User: Which surface of this Chloroflexota glutaredoxin does the antibody Fv cover?
Target: MPAVSTPLPELILYARPGCHLCDEARGAIELVLADRRRRGLSVPTVVERDIEADPELHRRFLERIPVVELGTARLELATSVARLRRLLADVLDDVDAPAPV
Starting Fv: VH: DVQLQESGPSLVKPSQTLSLTCSVTGDSILVYSWSWIRKFPGNRLEYMGYVGPRGRTHYNPSLKSRISITRDTSKNQYYLDLNSVTTEDTATYYCANVDMEYWGQGTLVTVSA VL: DIVLTQSPATLSVTPGNSVSLSCRASQSVYNDLHWYQQKSHESPRLLIKYSFFSASGIPSRFRGRGRGTRFRLSINSVETEDFGMYFCQQDDPDNFTFGGGTKLEIK

Co-folded model of the target and the binder:
């Protein structure tokens, strides 16, 4: 196994209370993470940020939530299992690893 | 606001390599994965491939033997190389982020002897 | 590859009337189906993402619906600026594909 010299970035979900699309994003994230656990791939910690708690986040993301950030990468309206799976693979998996199944 | 601009030659001879640059402004190229799309005469669009924030690539299987997408994060640019072109590669080439929310203006490349 | 079949190939409409464009996928794409407009001499513009959601700045007369294999784009009260090509696109991880397009032209 490669040495752990670079910590796994957190998966940050930007959301707000009462957001139905954010519930869809939570479900999609959980499906993707469960699949990665089953396949023995790296699984980031999920951290949720409430955009209502920070005026800068509110201004930046109000029209875009749910937003997922992972390292420097960002996915807006992050309700697609397919796009979330791609995001995690592109950020977390080895450059020469086979395409995800 | 993200802006993309294609640049490169407008005429390439058959059997040569088509090389294009996409310059990205308004955000770091590390925020998205970045793709190339082309539009043939007759209005057919073809997705060519993308490069991710760590340099991971995914290519259209029909182009896999001929295509390379690379990037230079210090210049905020990414690149298309398409080897061994034929007249069938004549198209307008677009750069875009992988989710195709932001598009360049497009550049017509003609492959002709 | 997932094939997207758009119909009709050409749709002629008088401004002010409403139209509906069809996109059919050869297998389920869930709601991962997106719509683009391309006017002459312009780049494609994202209209609708995930079958239903308007992209930023898109007029409300554009509306998407559908899930699975059958999708529609509606344009209520077509304006002269709406003429051009319309494409659907899907996000299959093996290969992203576009439909063949529908040309919307003045009647």
């Amino acid at each position: 196994m490669p040495a752990v010299s670079t910590p796994l970035p957190e998966l940050i979900l930007y959301a707000r209370p009462g957001c139905h699309l954010c519930d869809e994003a939570r479900g999609a994230i959980e499906l993707v993470l469960a699949d990665r656990r089953r396949r023995g791939l790296s699984v980031p910690t999920v951290v949720e940020r409430d955009i209502e708690a920070d005026p800068e986040l509110h201004r930046r993301f109000l029209e875009r939530i749910p937003v997922v950030e992972l390292g420097t990468a960002r996915l807006e309206l992050a309700t697609s299992v397919a796009r979330l799976r791609r995001l995690l693979a592109d950020v977390l998996d080895d450059v020469d690893a086979p395409a995800p199944v | 606001d993200v802006q993309l601009q294609e640049s490169g030659p407008s005429l390439v001879k058959p059997s040569q390599t088509l090389s294009l640059t996409c310059s990205v402004t308004g955000d770091s190229i590390l925020v998205y994965s970045w793709s190339w799309i082309r539009k043939f005469p007759g209005n057919r669009l073809e997705y060519m491939g993308y490069v991710g924030p760590r340099g991971r690539t995914h290519y259209n299987p029909s182009l896999k033997s001929r295509i390379s997408i690379t990037r230079d994060t210090s210049k905020n640019q990414y690149y298309l190389d398409l080897n061994s072109v034929t007249t069938e590669d004549t198209a307008t080439y677009y750069c875009a982020n992988v989710d195709m929310e932001y598009w360049g203006q497009g550049t017509l490349v003609t492959v002709s002897a | 590859d997932i094939v997207l079949t758009q119909s009709p190939a050409t749709l002629s409409v008088t401004p002010g009337n409403s139209v509906s464009l069809s996109c059919r996928a050869s297998q389920s794409v869930y709601n991962d189906l997106h719509w683009y407009q391309q006017k002459s001499h312009e780049s494609p513009r994202l209209l609708i993402k995930y079958s239903f959601f308007s992209a930023s700045g898109i007029p409300s007369r554009f509306r998407g619906r559908g899930r699975g294999t059958r999708f529609r784009l509606s344009i209520n009260s077509v304006e002269t600026e709406d003429f051009g090509m319309y494409f659907c696109q899907q996000d299959d991880p093996d290969n992203f594909t576009f439909g063949g397009g529908t040309k919307l032209e003045i009647k």

Reply: It covers the target's strand around Arg74, the loop holding Leu77 and Ser80, and the helix bearing Arg83, Arg86 and Asp90, with Leu21 alongside. Numbering is sequential along each chain. The structures and binding effects here are a model's presumably sensible guesses, and none is measured.

User: Heavy-chain Gly55, in CDR-H2, grazes target Val95. What does G55W do?

Reply: It is predicted to weaken binding severely, and the mutant cannot be placed reliably on the target. The loop may need glycine's backbone freedom or lack room for an indole. The starting Fv remains the parent, the design that mutations are made on and compared with.

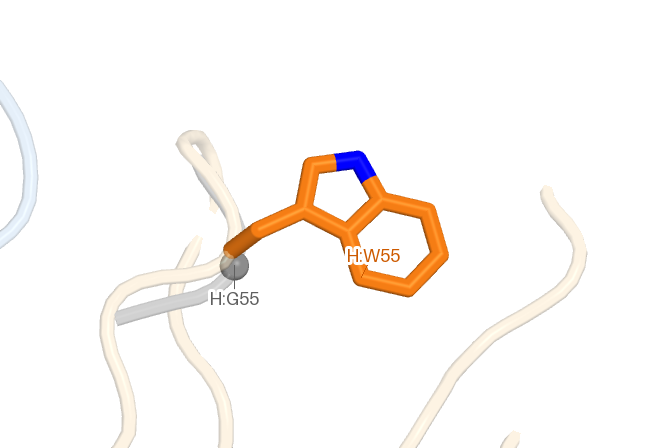
Heavy-chain G55W, with the old residue gray and the new one orange; target residues, blue in these close-ups, are too distant to appear. In every panel, a dashed line is a polar contact in that particular model; a bond that most other predictions lack is treated as absent in the text.

User: And heavy-chain D99E? This CDR-H3 aspartate forms salt bridges with target Arg83 and Arg86.

Reply: That is predicted to be damaging, so the parent stays. No dependable complex emerges. Since the charge is unchanged, the extra methylene probably misplaces the carboxylate.

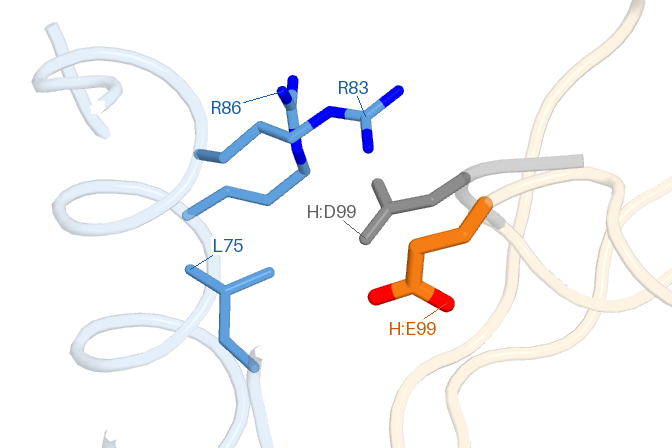
Heavy-chain D99E with target Leu75, Arg83 and Arg86.

User: In the light chain, His34 hydrogen-bonds to target Arg83 and Phe96 lies against target Arg86. How does H34D/F96Q fare?

Reply: The pair is predicted to diminish binding and is dropped. Its binding mode is uncertain. Rings may support these arginines better than small or flexible polar groups, but neither mutation can be blamed individually.

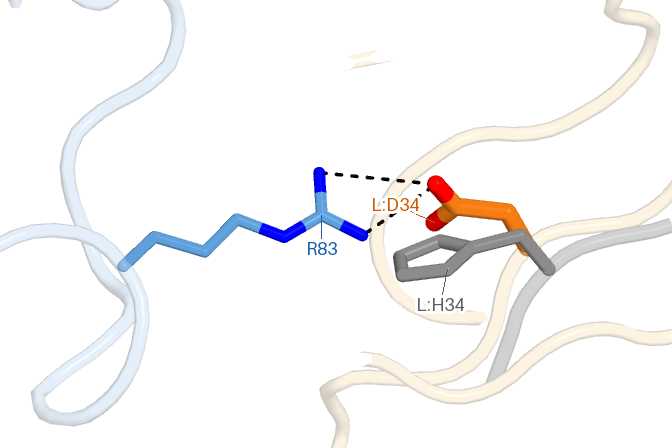
Light-chain H34D with target Arg83.

User: What about light-chain F53L? The CDR-L2 phenylalanine rests on target Leu21 and Leu77.

Reply: F53L is predicted to strengthen binding, and this mutant becomes the parent. The leucine keeps the Leu21 contact, while light-chain Lys49 comes near the like-charged target Arg83. A smaller hydrophobic group may fit more easily, though the contacts do not explain the gain.

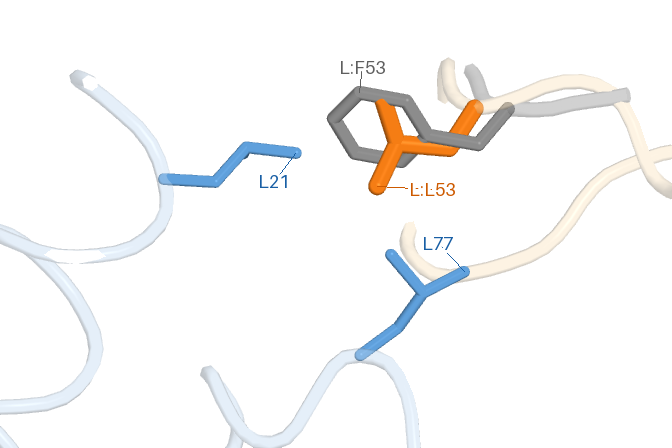
Light-chain F53L with target Leu21 and Leu77.

User: Suppose heavy-chain Y32W joins light-chain H34Y. Tyr32 only brushes target Arg74 and Glu76, and His34 bonds to target Arg83.

Reply: Together they are predicted to weaken binding, leaving the parent in place. The tryptophan leans on Arg74 and Glu76, and the tyrosine keeps the Arg83 bond, but light-chain Tyr50 stops lying against that arginine. The larger rings may disturb their neighbours.

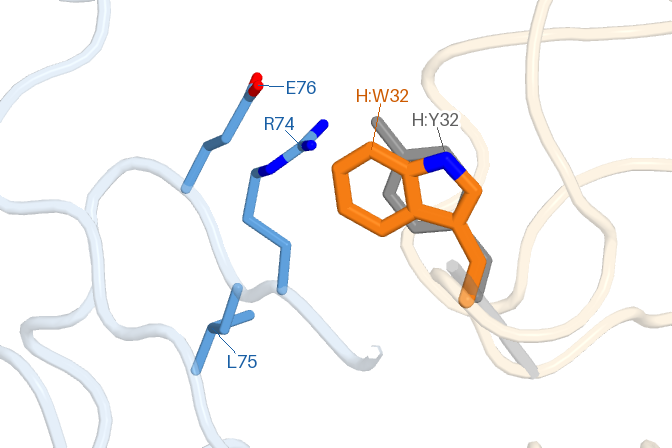
Heavy-chain Y32W with target Arg74, Leu75 and Glu76.

User: Heavy-chain Arg56 pairs with target Asp90, touches Ala89 and bonds to the target backbone at Asp94 and Pro98. What if R56Q accompanies light-chain H34K, at the histidine contacting target Arg83?

Reply: This mutant is predicted to be highly damaging and is discarded, with no trustworthy arrangement on the target. A lysine beside Arg83 could repel it, and glutamine cannot make a salt bridge, but their effects are not separated.

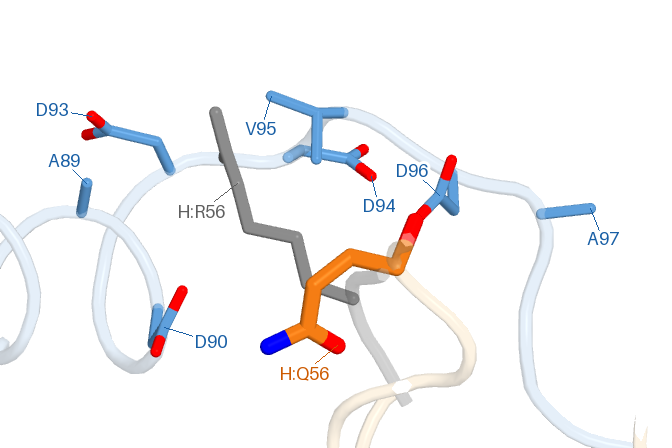
Heavy-chain R56Q with target Ala89, Asp90 and Asp93 through Ala97.

User: Neither light-chain Asp92 nor Asp94, in CDR-L3, has a lasting target contact. What comes of D92E/D94N?

Reply: The pair is predicted to boost binding, and both mutations enter the parent. Glu92 stays free and Asn94 skims target Ala99. Elsewhere, heavy-chain His58 bonds to target Asp90, and light-chain Lys49 meets target Leu77. Shedding a negative charge near the target's acidic tail may help, though neither mutation is isolated.

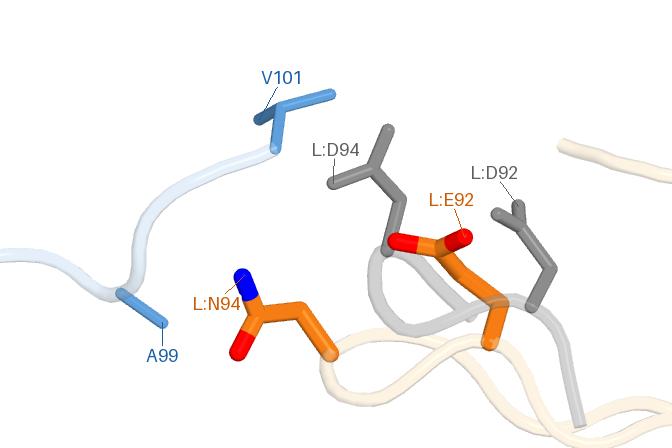
Light-chain D92E/D94N with target Ala99 and Val101.

User: How about heavy-chain R54Y with light-chain L53F? Arg54 bonds to the target backbone at Val91 and Asp93 and contacts Val91 and Val95, while Leu53 touches target Leu21.

Reply: Binding is predicted to weaken, so neither is kept. Tyr54 still touches Val91 but bonds to the backbone of target Thr72 instead, and Phe53 reaches both target leucines. Heavy-chain Tyr32 and His58 lose bonds to target Glu76 and Asp90. Arginine may better suit the carbonyls at the helix end, but the mutant also undoes the favorable F53L.

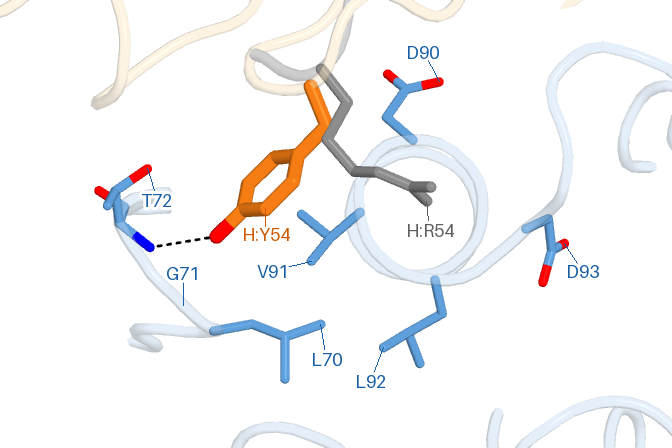
Heavy-chain R54Y with target Thr72 and Asp90 through Asp93.

User: Heavy-chain Leu30, in CDR-H1, sits against target Thr72 and bonds to it through its backbone. What happens with L30A?

Reply: It is predicted to diminish binding sharply, and the parent stands. The complex can no longer be modelled with confidence. Alanine could make the same backbone bond, so leucine's shape probably matters, against Thr72 or in bracing the loop.

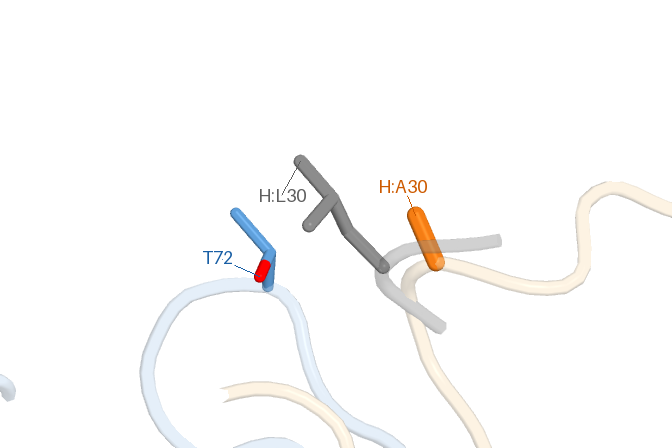
Heavy-chain L30A with target Thr72.

User: And light-chain P93K, where the proline makes only glancing contact with target Arg86?

Reply: P93K is predicted to be strongly advantageous and is carried forward. The lysine hardly reaches Arg86 either, but light-chain Asp91 gains a backbone bond to it, and light-chain Tyr50 bonds to target Arg83. Heavy-chain Asp99 gives up its Arg86 salt bridge. Removing proline plausibly lets CDR-L3 settle differently around the helix.

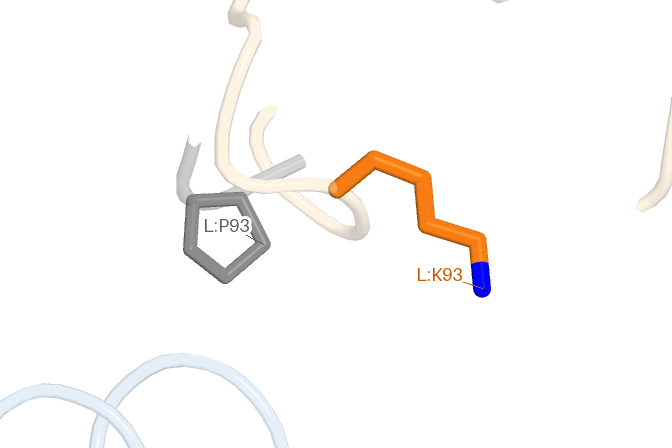
Light-chain P93K, with the old binder overlaid on the new pose and no target residue near enough to show.

User: Light-chain Tyr30 has no consistent partner on the target. What does Y30N do?

Reply: It is predicted to leave binding essentially unchanged, and the parent is retained. Asparagine finds no partner either, suggesting that this position lies outside the interface.

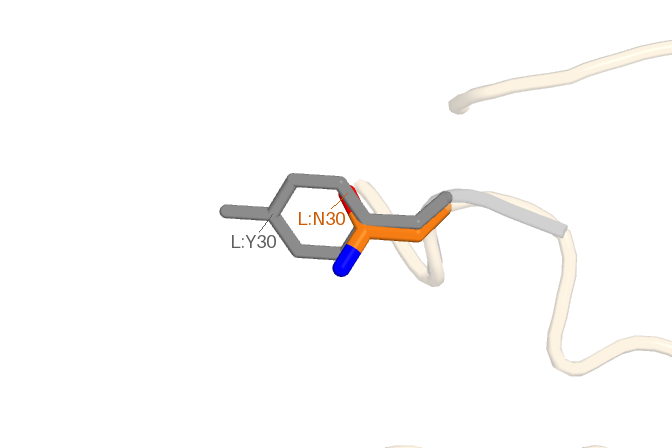
Light-chain Y30N, with no target residue close enough to draw.

User: In the heavy chain, Asp27 forms a salt bridge with target Arg74, and Thr57 brushes target Ala99. What about D27Y/T57V?

Reply: These are predicted to diminish binding and are set aside. Tyr27 only grazes Arg74, and Val57 has no steady contact. Heavy-chain Leu30 and Tyr32 also lose their snug fit against target Thr72 and Glu76. The salt bridge may anchor CDR-H1, although T57V could contribute.

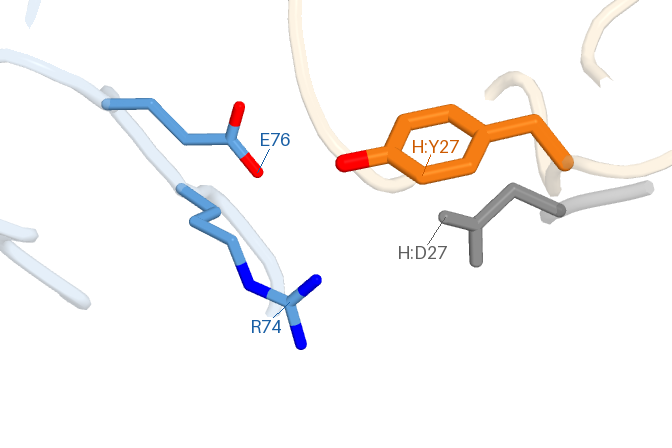
Heavy-chain D27Y with target Arg74 and Glu76.

User: Light-chain Asn94 now rests against and bonds to target Arg86, which Lys93 just skims. How does K93S/N94E compare?

Reply: It is predicted to be tolerated, with no clear gain, so the parent stays. Ser93 also skims Arg86, while Glu94 and heavy-chain Tyr50 lose touch with it. The Asn94 bond looks dispensable, and the earlier gain at 93 probably owes more to losing proline than to adding lysine.

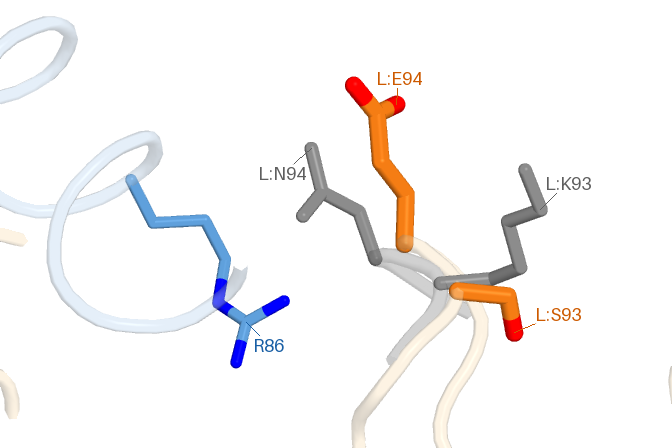
Light-chain K93S/N94E with target Arg86.

User: Heavy-chain Gly52 and light-chain Phe52 both lack regular target contacts. What of heavy-chain G52A with light-chain F52R?

Reply: The predicted effect on binding is about neutral, and they are not adopted. Ala52 touches target Asp90 and Arg52 pairs with target Glu24, while heavy-chain Pro53 leaves target Ala73. The changes may offset one another, or a peripheral salt bridge may simply add little.

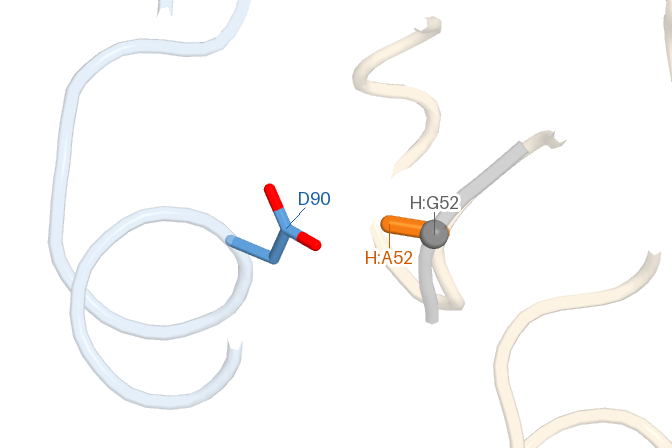
Heavy-chain G52A with target Asp90.

User: What does light-chain N31F do? That asparagine has no stable target contact.

Reply: It is predicted to weaken binding, so Asn31 remains. The phenylalanine reaches target Leu21 and Leu77, but the Fv shifts. Heavy-chain Asp27 and Leu30 part from target Arg74 and Thr72, and new contacts by heavy-chain Val31 and Arg54 apparently fail to compensate.

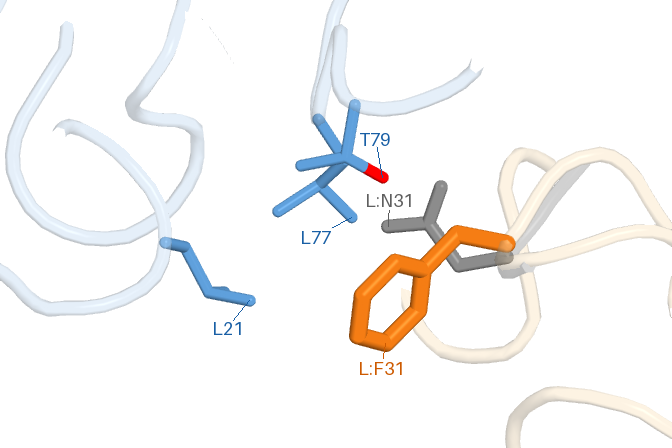
Light-chain N31F with target Leu21, Leu77 and Thr79, the old binder overlaid on the new pose.

User: And heavy-chain L30H, replacing the leucine that touches and bonds to target Thr72?

Reply: This is predicted to be damaging, though less so than alanine was, and Leu30 is kept. Histidine touches Thr72 without the backbone bond. Heavy-chain Tyr32 leans toward target Arg74 instead of Glu76, and light-chain Leu53 leaves target Leu21. Bulk seems to help here, with a branched, nonpolar shape fitting best.

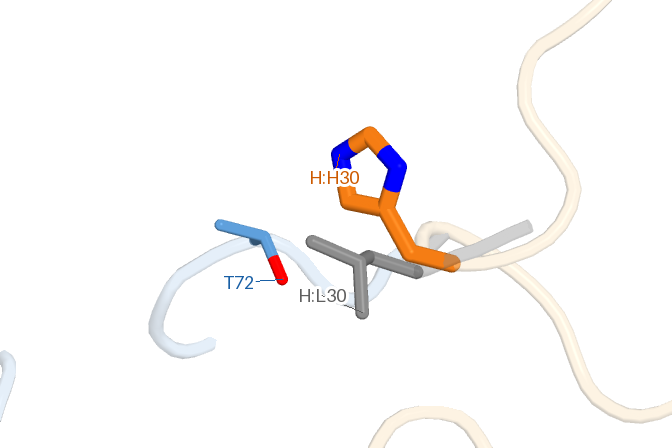
Heavy-chain L30H with target Thr72.

User: Heavy-chain Arg56 makes a salt bridge with target Asp90 and bonds to the backbone of target Asp94. How does R56G fare?

Reply: It is predicted to be tolerated without improving on the parent, which stays. Glycine makes no steady contact, and light-chain Asn94 no longer lies against target Arg86. The arginine thus seems expendable, which points to H34K in the earlier damaging pair, although that mutant had glutamine here and a different parent.

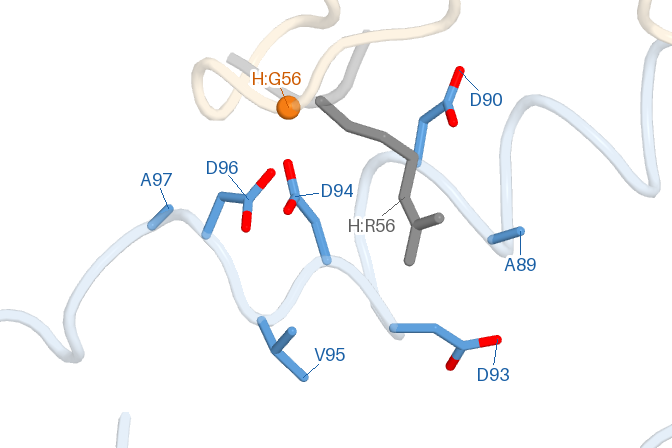
Heavy-chain R56G with target Ala89, Asp90 and Asp93 through Ala97.

User: Which design comes out best overall?

Reply: The one with light-chain F53L/D92E/P93K/D94N and the original heavy chain. It is predicted to bind far more strongly than the start, with a confidently modelled interface.
Final Fv: VH: DVQLQESGPSLVKPSQTLSLTCSVTGDSILVYSWSWIRKFPGNRLEYMGYVGPRGRTHYNPSLKSRISITRDTSKNQYYLDLNSVTTEDTATYYCANVDMEYWGQGTLVTVSA VL: DIVLTQSPATLSVTPGNSVSLSCRASQSVYNDLHWYQQKSHESPRLLIKYSFLSASGIPSRFRGRGRGTRFRLSINSVETEDFGMYFCQQDEKNNFTFGGGTKLEIK

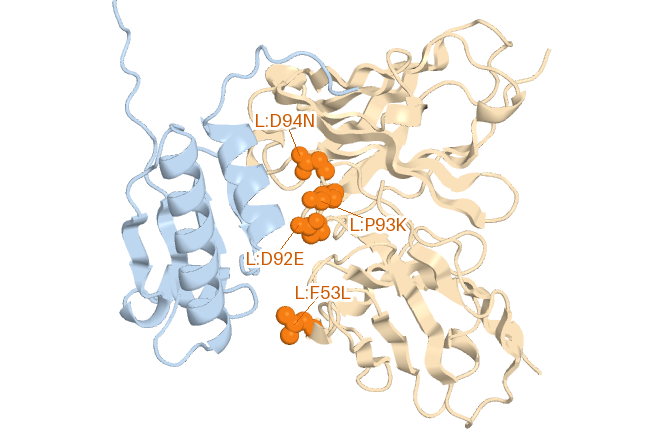
The final complex, with the target pale blue, the binder pale orange and the mutated side chains as orange spheres.

User: So what does this target want from a binder?

Reply: The predictions favor short acids and rings around the target's Arg83 and Arg86: heavy-chain Asp99 and light-chain Asp91 for salt bridges, with light-chain His34, Tyr50 and Phe96 alongside. Along the target's strand, they favor heavy-chain Asp27 facing Arg74, Val31 pairing with the backbone, and Leu30 against Thr72. Heavy-chain Tyr50 and Arg54 hold the helix end at target Asp90 and Val91. Light-chain 53 does better with leucine than phenylalanine beside target Leu21, and light-chain 93 seems best without proline.

They disfavor lengthening heavy-chain Asp99, replacing heavy-chain Leu30, and putting large rings at heavy-chain 55 or light-chain 31. Every mutant replacing light-chain His34 also fares worse, though each carries a second mutation. Light-chain 30 and heavy-chain 56 appear more forgiving, and an added contact is worth little if it displaces the existing anchors.